Sixteen redesigns of a minibinder against a YbaB/EbfC family protein

The target is the YbaB/EbfC DNA-binding family protein from Glycomyces, and the binder is a 79-residue minibinder.

Target sequence: MRKSSDRETSASGIAEEARAFIEQMIEFGERSRPLRRLLEPAGIRVQSPGGEAAVVVTGGGVLIGVDFGAGHEDMDQRELAEMLLDAYDSALAEVERRRIESPEKAA

Starting binder sequence: SEANRRFEALAREIESPSEALATVRALRRIARRSRDPVEKLGIAIYVAQILRRFPEIVEDPEVREAIREMSRVYREYRR

Every structure and every outcome described here is computed; no laboratory measurement of affinity supports any of them.

The first candidate carries two replacements, Asn4→Arg on the binder's helix 1 and Arg33→Ala on helix 2. It ranks worse than the starting design, which stays the current lead. Asn4 touches the target's Ile26 and Gly29, and its side chain hydrogen-bonds to the backbone of Ile26 and to Glu30. Arg4 gains a salt bridge with Glu30 but loses the backbone bond and Gly29. Ala33 gives up a salt bridge with the target's Asp89. A likely reason is that the new charge pair does not repay the lost polar contacts, though the two changes cannot be separated.

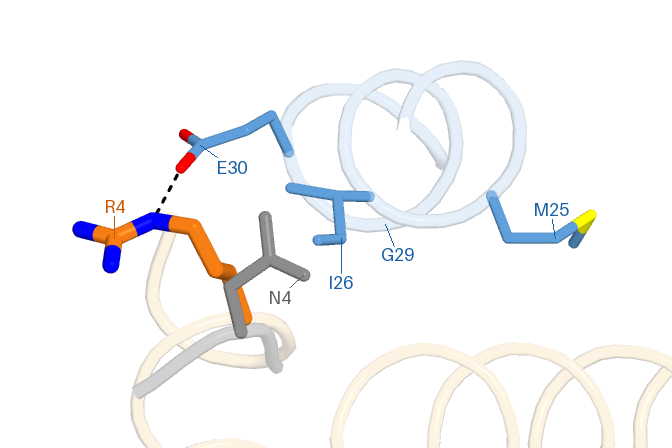
Close-up of Asn4→Arg, with the old side chain in gray, the new one in orange and the target's Met25, Ile26, Gly29 and Glu30 in blue. Here and below, any dashes link polar atoms that lie close in one sampled model; the text counts only contacts that most of the models share.

Next comes Val38→Leu, at the start of the binder's helix 3. This candidate comes out ahead in the prediction and becomes the current lead. Val38 rests against the target's Pro34 and Leu35; Leu38 keeps Pro34 and reaches Arg37, while its contact with Leu35 is no longer steady. The longer side chain probably covers this largely nonpolar patch better, even though the number of neighbors does not grow.

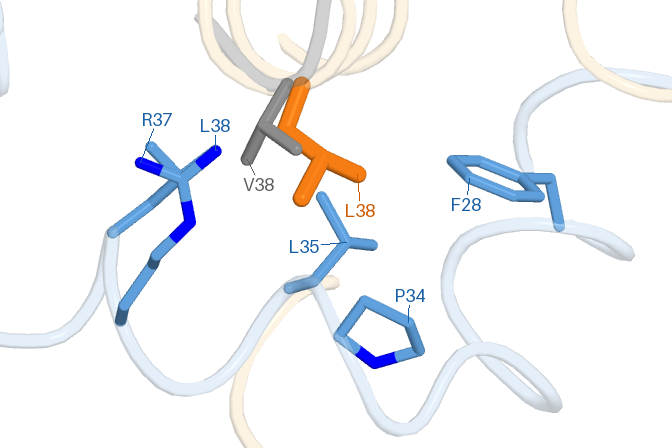
Close-up of Val38→Leu beside the target's Phe28, Pro34, Leu35, Arg37 and Leu38.

Two replacements on helix 2 follow together, Ser18→Arg and Thr23→Ile. The pair is expected to make a stronger binder, and both are carried forward in the new current lead. Ser18 makes only glancing contact with the target's Gln77, whereas Arg18 lies firmly against it. Thr23 touches Val66; Ile23 touches Val66 and Phe68. Swapping a polar side chain for a greasy one beside two nonpolar residues is a plausible source of the gain, but Arg18 may contribute as much. The improvement comes despite the binder's Glu13 now sitting near the like-charged Asp67.

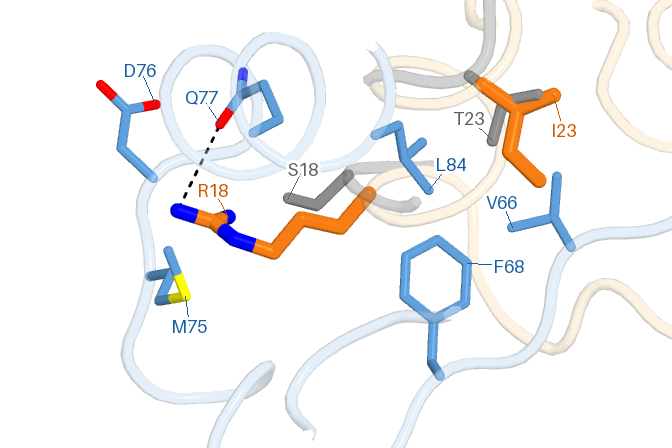
Close-up of Ser18→Arg and Thr23→Ile with the target's Val66, Phe68, Met75, Asp76, Gln77 and Leu84.

Ile45→Met is then tried in the middle of helix 3. The candidate ranks worse, so Ile45 stays. In the current lead Ile45 sits against the target's Met25; Met45 leaves that residue and touches Phe28 instead. Nearby, the binder's Gln49 loses Ile26 and Ala26 loses Leu85. Both side chains are nonpolar, so polarity is not the issue; the more flexible methionine may simply fill this spot less well than the branched isoleucine.

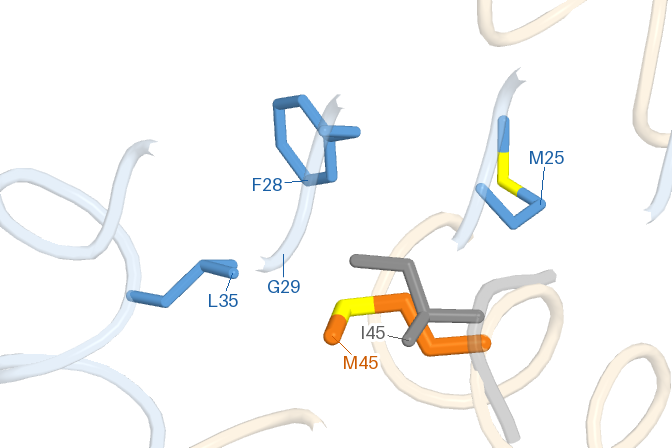
Close-up of Ile45→Met near the target's Met25, Phe28, Gly29 and Leu35.

The next candidate pairs Arg25→His on helix 2 with Ala48→Met on helix 3. It is predicted to impair binding, and neither replacement is kept. Arg25 lies close to the target's Arg78, a like charge, and His25 has only slight contact with Gln77 and Ala81. Ala48 nestles against Phe21, Ile22 and Met25; Met48 keeps all three and adds Ile26. Meanwhile the binder's Asn4 and Gln49 lose Ile26, and Ile45 loses Met25. The larger Met48 may be crowding its neighbors out, although the histidine could share the blame.

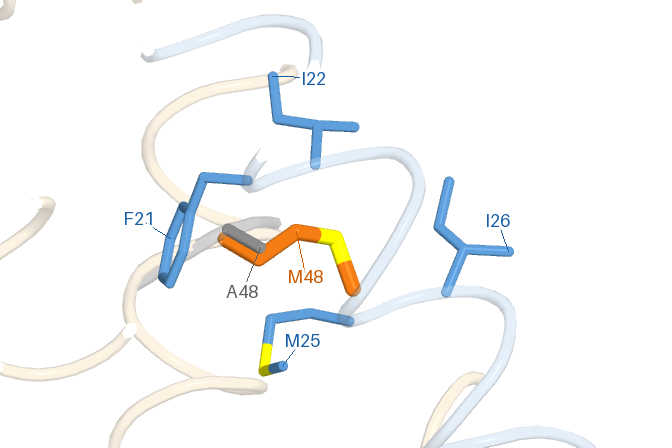
Close-up of Ala48→Met with the target's Phe21, Ile22, Met25 and Ile26.

Leu41→Phe on helix 3 and Tyr74→His on helix 5 come next, both facing the target's Phe28. Together they come out behind in the prediction, and the current lead is unchanged. Phe41 still meets Phe28, just as Leu41 does. Tyr74 spans Gln24, Met25 and Phe28, while His74 holds only the last two. Histidine is smaller and more polar than tyrosine, which may suit these nonpolar neighbors less, but the phenylalanine is not cleared either.

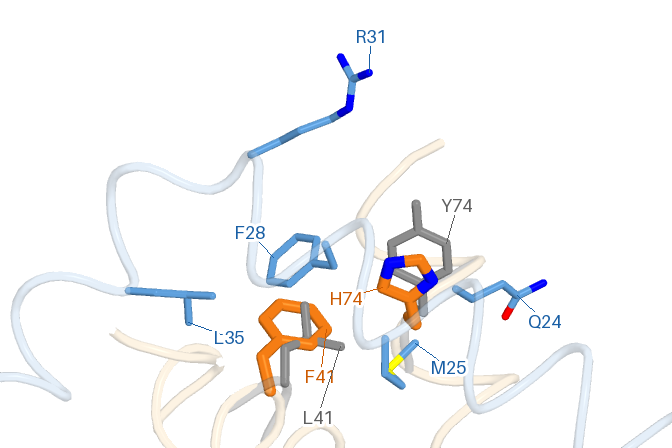
Close-up of Tyr74→His and Leu41→Phe around the target's Gln24, Met25, Phe28, Arg31 and Leu35.

Ala22→Val is a single replacement on helix 2. The candidate is expected to be a weaker binder, and Ala22 is retained. Alanine sits against the target's Gln77 and Leu80; valine touches both and adds Phe68 and Ala81, while the binder's Leu21 loses Gln77. On contacts alone this looks like a gain, so they do not explain the result. Tight spacing that leaves little room for added bulk is one possibility.

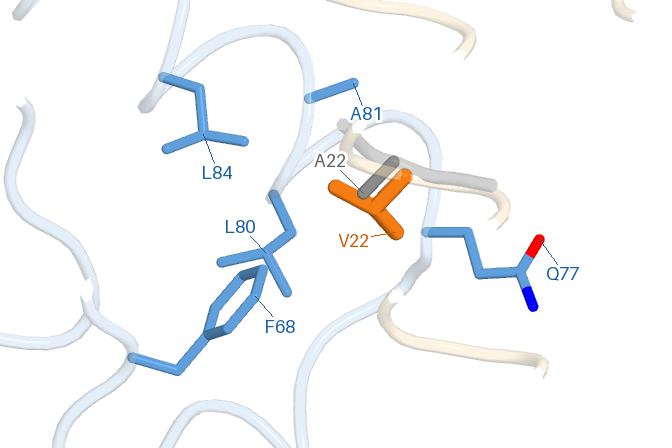
Close-up of Ala22→Val against the target's Phe68, Gln77, Leu80, Ala81 and Leu84.

One turn further along the same helix, Ala26→Val is tested. The ranking is essentially unchanged, and the current lead stays as it is. Ala26 touches the target's Leu84 and Leu85; Val26 keeps Leu84 but trades Leu85 for Ala81. The binder's Ile30 likewise swaps Leu85 for Leu63. Gains and losses seem to cancel, which fits a modest increase in size at a nonpolar site.

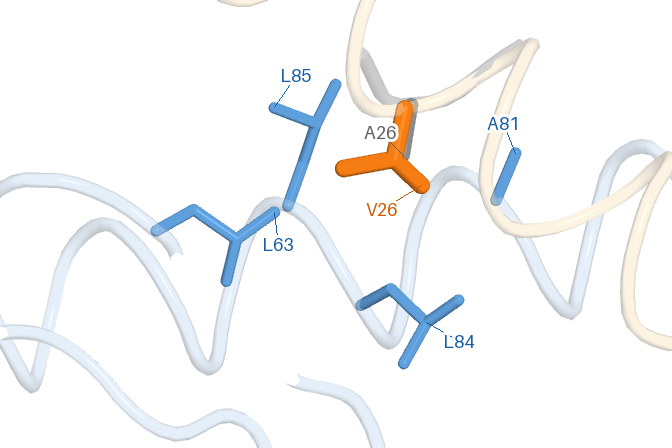
Close-up of Ala26→Val with the target's Leu63, Ala81, Leu84 and Leu85.

The same position now receives a much larger side chain, Ala26→Trp, alongside Met70→Val on helix 5. This candidate ranks far worse, and both replacements are dropped. Trp26 touches seven target residues, among them Leu63, Val66, Leu84 and Tyr88, and hydrogen-bonds to the backbone of Leu84. Val70 still meets Phe21, as Met70 does. Yet the binder's Ile23 loses Val66, and Arg29 and Ile30 both lose Leu85. The indole is probably too bulky for a place alanine fills, though Met70→Val may add to the drop.

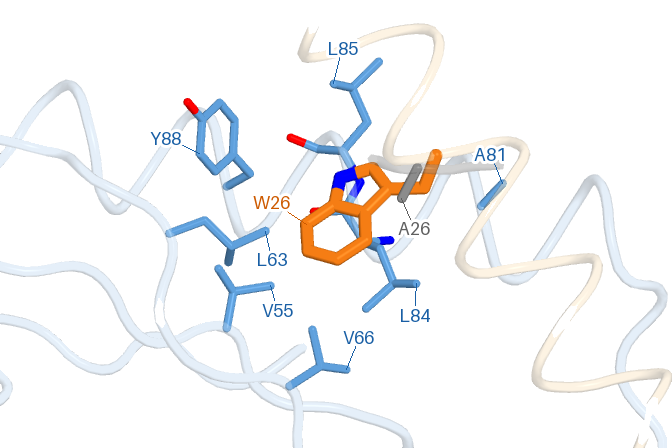
Close-up of Ala26→Trp among the target's Val55, Leu63, Val66, Ala81, Leu84, Leu85 and Tyr88.

Leu51→Phe, toward the end of helix 3, is a single replacement. It makes no real difference to the ranking, so leucine remains. Both side chains lie against the target's Phe21 and Ile22. The site apparently accepts either a branched or an aromatic nonpolar group, without rewarding the extra size.

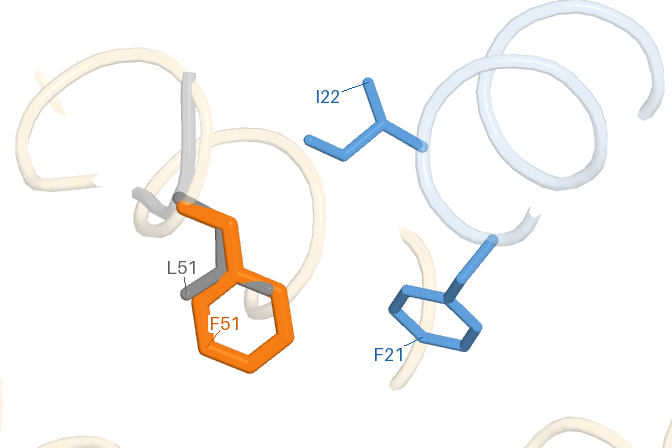
Close-up of Leu51→Phe beside the target's Phe21 and Ile22.

Two replacements on helix 5 follow, Arg64→Ile and Ser71→Met. Their combined ranking is level with the current lead, which is kept. Ile64 touches the target's Ile14, as Arg64 does. Ser71 only grazes Phe21, while Met71 settles against Phe21 and Gln24, and the binder's Tyr74 loses Gln24. The added nonpolar surface brings no predicted benefit, perhaps because it partly replaces contact that Tyr74 already makes.

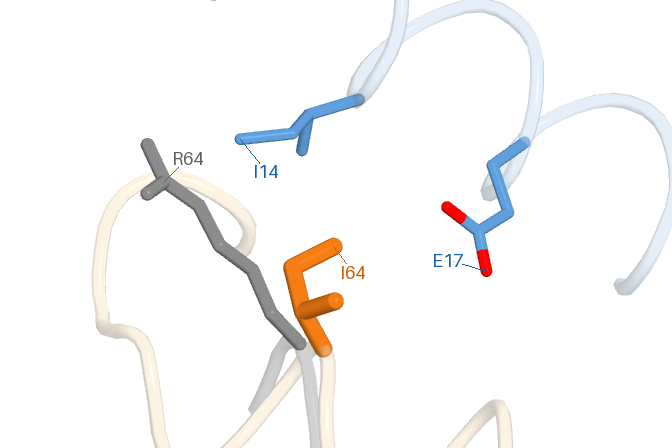
Close-up of Arg64→Ile near the target's Ile14 and Glu17.

Phe7→Leu on helix 1 is combined with another change at a position seen before, Tyr74→Glu. The candidate is predicted to be a much weaker binder, and both are rejected. Phe7 has no steady target contact in the current lead, and Leu7 gains one with Leu39. Glu74 keeps Gln24, Met25 and Phe28 within reach and even hydrogen-bonds to Gln24. The likely cost is a negative charge set against nonpolar Met25 and Phe28 where an aromatic ring had been, but the change at position 7 is not ruled out.

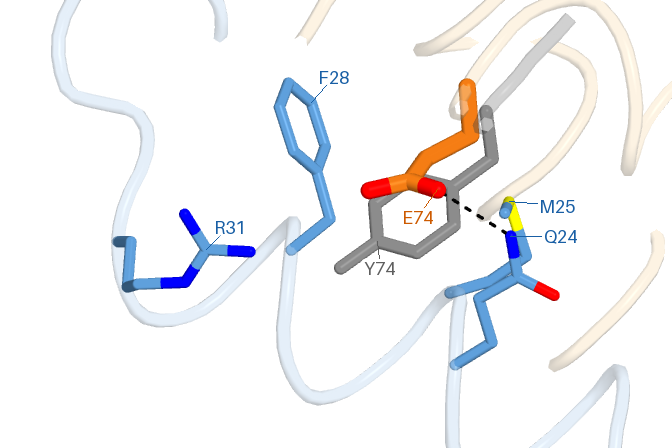
Close-up of Tyr74→Glu with the target's Gln24, Met25, Phe28 and Arg31.

Glu2→Gln on helix 1 and Ile30→Gln on helix 2 are introduced together. This pair also falls far behind in the prediction, and the current lead stands. Glu2 forms a salt bridge with the target's Arg36, and neutral Gln2 has no steady contact at all. Gln30 still touches Leu85 and Tyr88 and adds Leu92. Placing a polar amide among these mostly nonpolar residues probably hurts, as may the lost charge pair; the candidate cannot say which matters more.

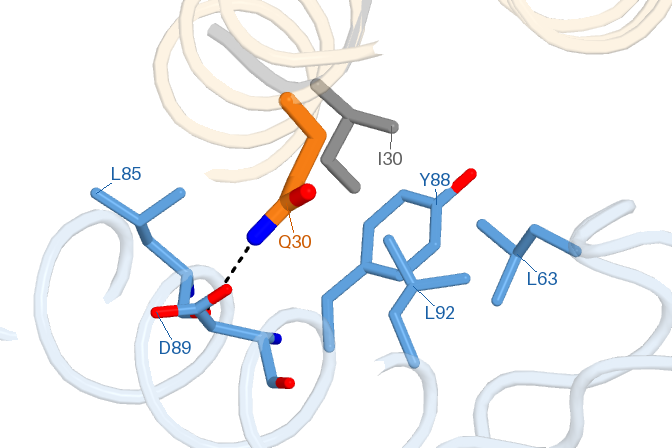
Close-up of Ile30→Gln around the target's Leu63, Leu85, Tyr88, Asp89 and Leu92.

Positions 23 and 38 are then revisited with Ile23→Arg and Leu38→Val. The candidate ranks worse, so isoleucine and leucine stay in place. Arg23 hydrogen-bonds to the backbone of the target's Val66 but gives up the nonpolar contacts with Val66 and Phe68. Val38 loses Pro34 and Arg37 and touches the target's own Leu38. The result agrees with the earlier gains at these positions: both sites seem to favor ample nonpolar side chains.

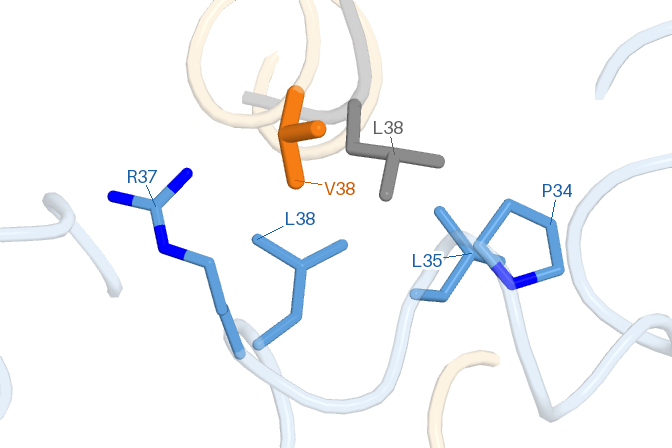
Close-up of Leu38→Val by the target's Pro34, Leu35, Arg37 and Leu38.

Arg33→His tests the end of helix 2 by itself. The predicted ranking barely moves, and arginine is kept. Arg33 forms a salt bridge with the target's Asp89, whereas His33 makes no steady contact. Losing the bridge without a penalty suggests that this charge pair contributes little in the model.

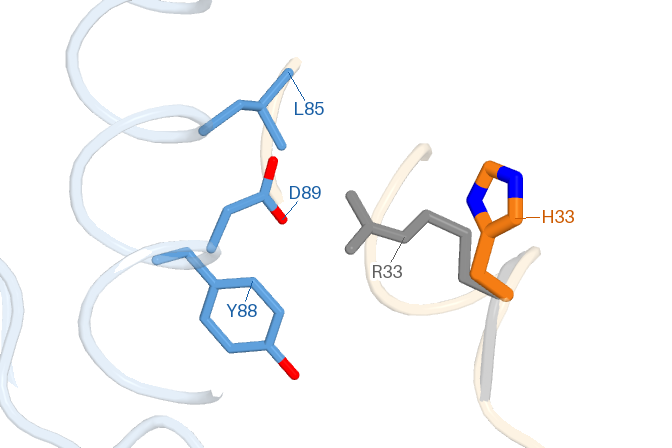
Close-up of Arg33→His with the target's Leu85, Tyr88 and Asp89.

Ala3→Val on helix 1 joins Glu39→His on helix 3. The pair is predicted to improve binding, and both replacements enter the current lead. Ala3 touches the target's Leu35; Val3 touches Leu35 and Leu39. Glu39 has only loose contact with several residues, while His39 settles against Val62. More nonpolar surface at position 3 is a reasonable explanation, but the histidine may be responsible for some or all of the gain.

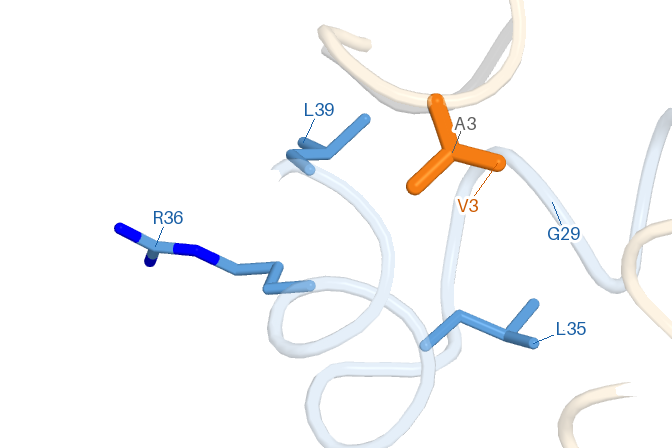
Close-up of Ala3→Val with the target's Gly29, Leu35, Arg36 and Leu39.

This candidate is the overall best, ranking far better than the starting design in the prediction. It carries Ala3→Val, Ser18→Arg, Thr23→Ile, Val38→Leu and Glu39→His.

Best binder sequence: SEVNRRFEALAREIESPREALAIVRALRRIARRSRDPLHKLGIAIYVAQILRRFPEIVEDPEVREAIREMSRVYREYRR

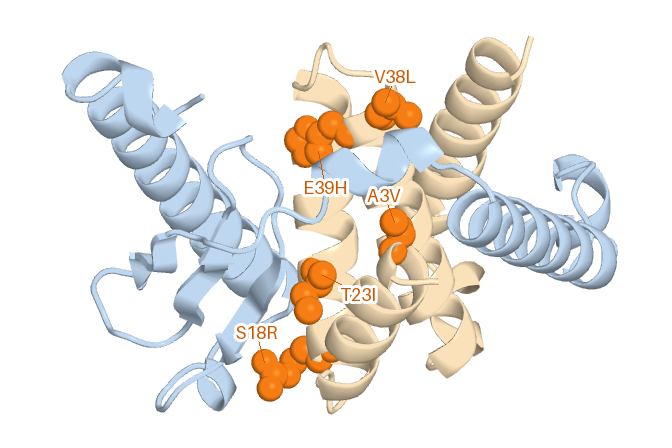
The whole final complex, with the target in pale blue, the binder in pale orange and the side chains that differ from the start as orange spheres.

The predictions favor a binder that presents a mostly nonpolar face with polar contacts around it. On helix 3, the clearest single result is leucine over valine at position 38, against the target's Pro34 and its surroundings. Isoleucine is preferred to methionine at 45, and leucine or phenylalanine serves equally at 51. Alanine at 48 looks the safer choice, since methionine there appears only in a losing pair.

On helix 2, small residues suit the closest approach: valine is unfavorable at 22 and neutral at 26, and tryptophan at 26 belongs to a pair that falls far behind. Isoleucine looks suitable at 23 and 30, where the polar alternatives fare worse, always in company with another change. On helix 5, tyrosine at 74 is the best supported choice beside Met25 and Phe28; histidine and glutamate both appear in weaker candidates, again never alone.

Among polar positions, asparagine at 4 and glutamate at 2 are worth keeping, with the same caution about paired changes. Arginine at 18 and the valine and histidine at 3 and 39 come from favorable pairs, so their separate value is unknown. The salt bridge from Arg33 to Asp89 appears dispensable. Above all, the predictions warn against counting contacts: valine at 22, tryptophan at 26 and glutamine at 30 all touch more of the target, yet each belongs to a candidate that ranks worse.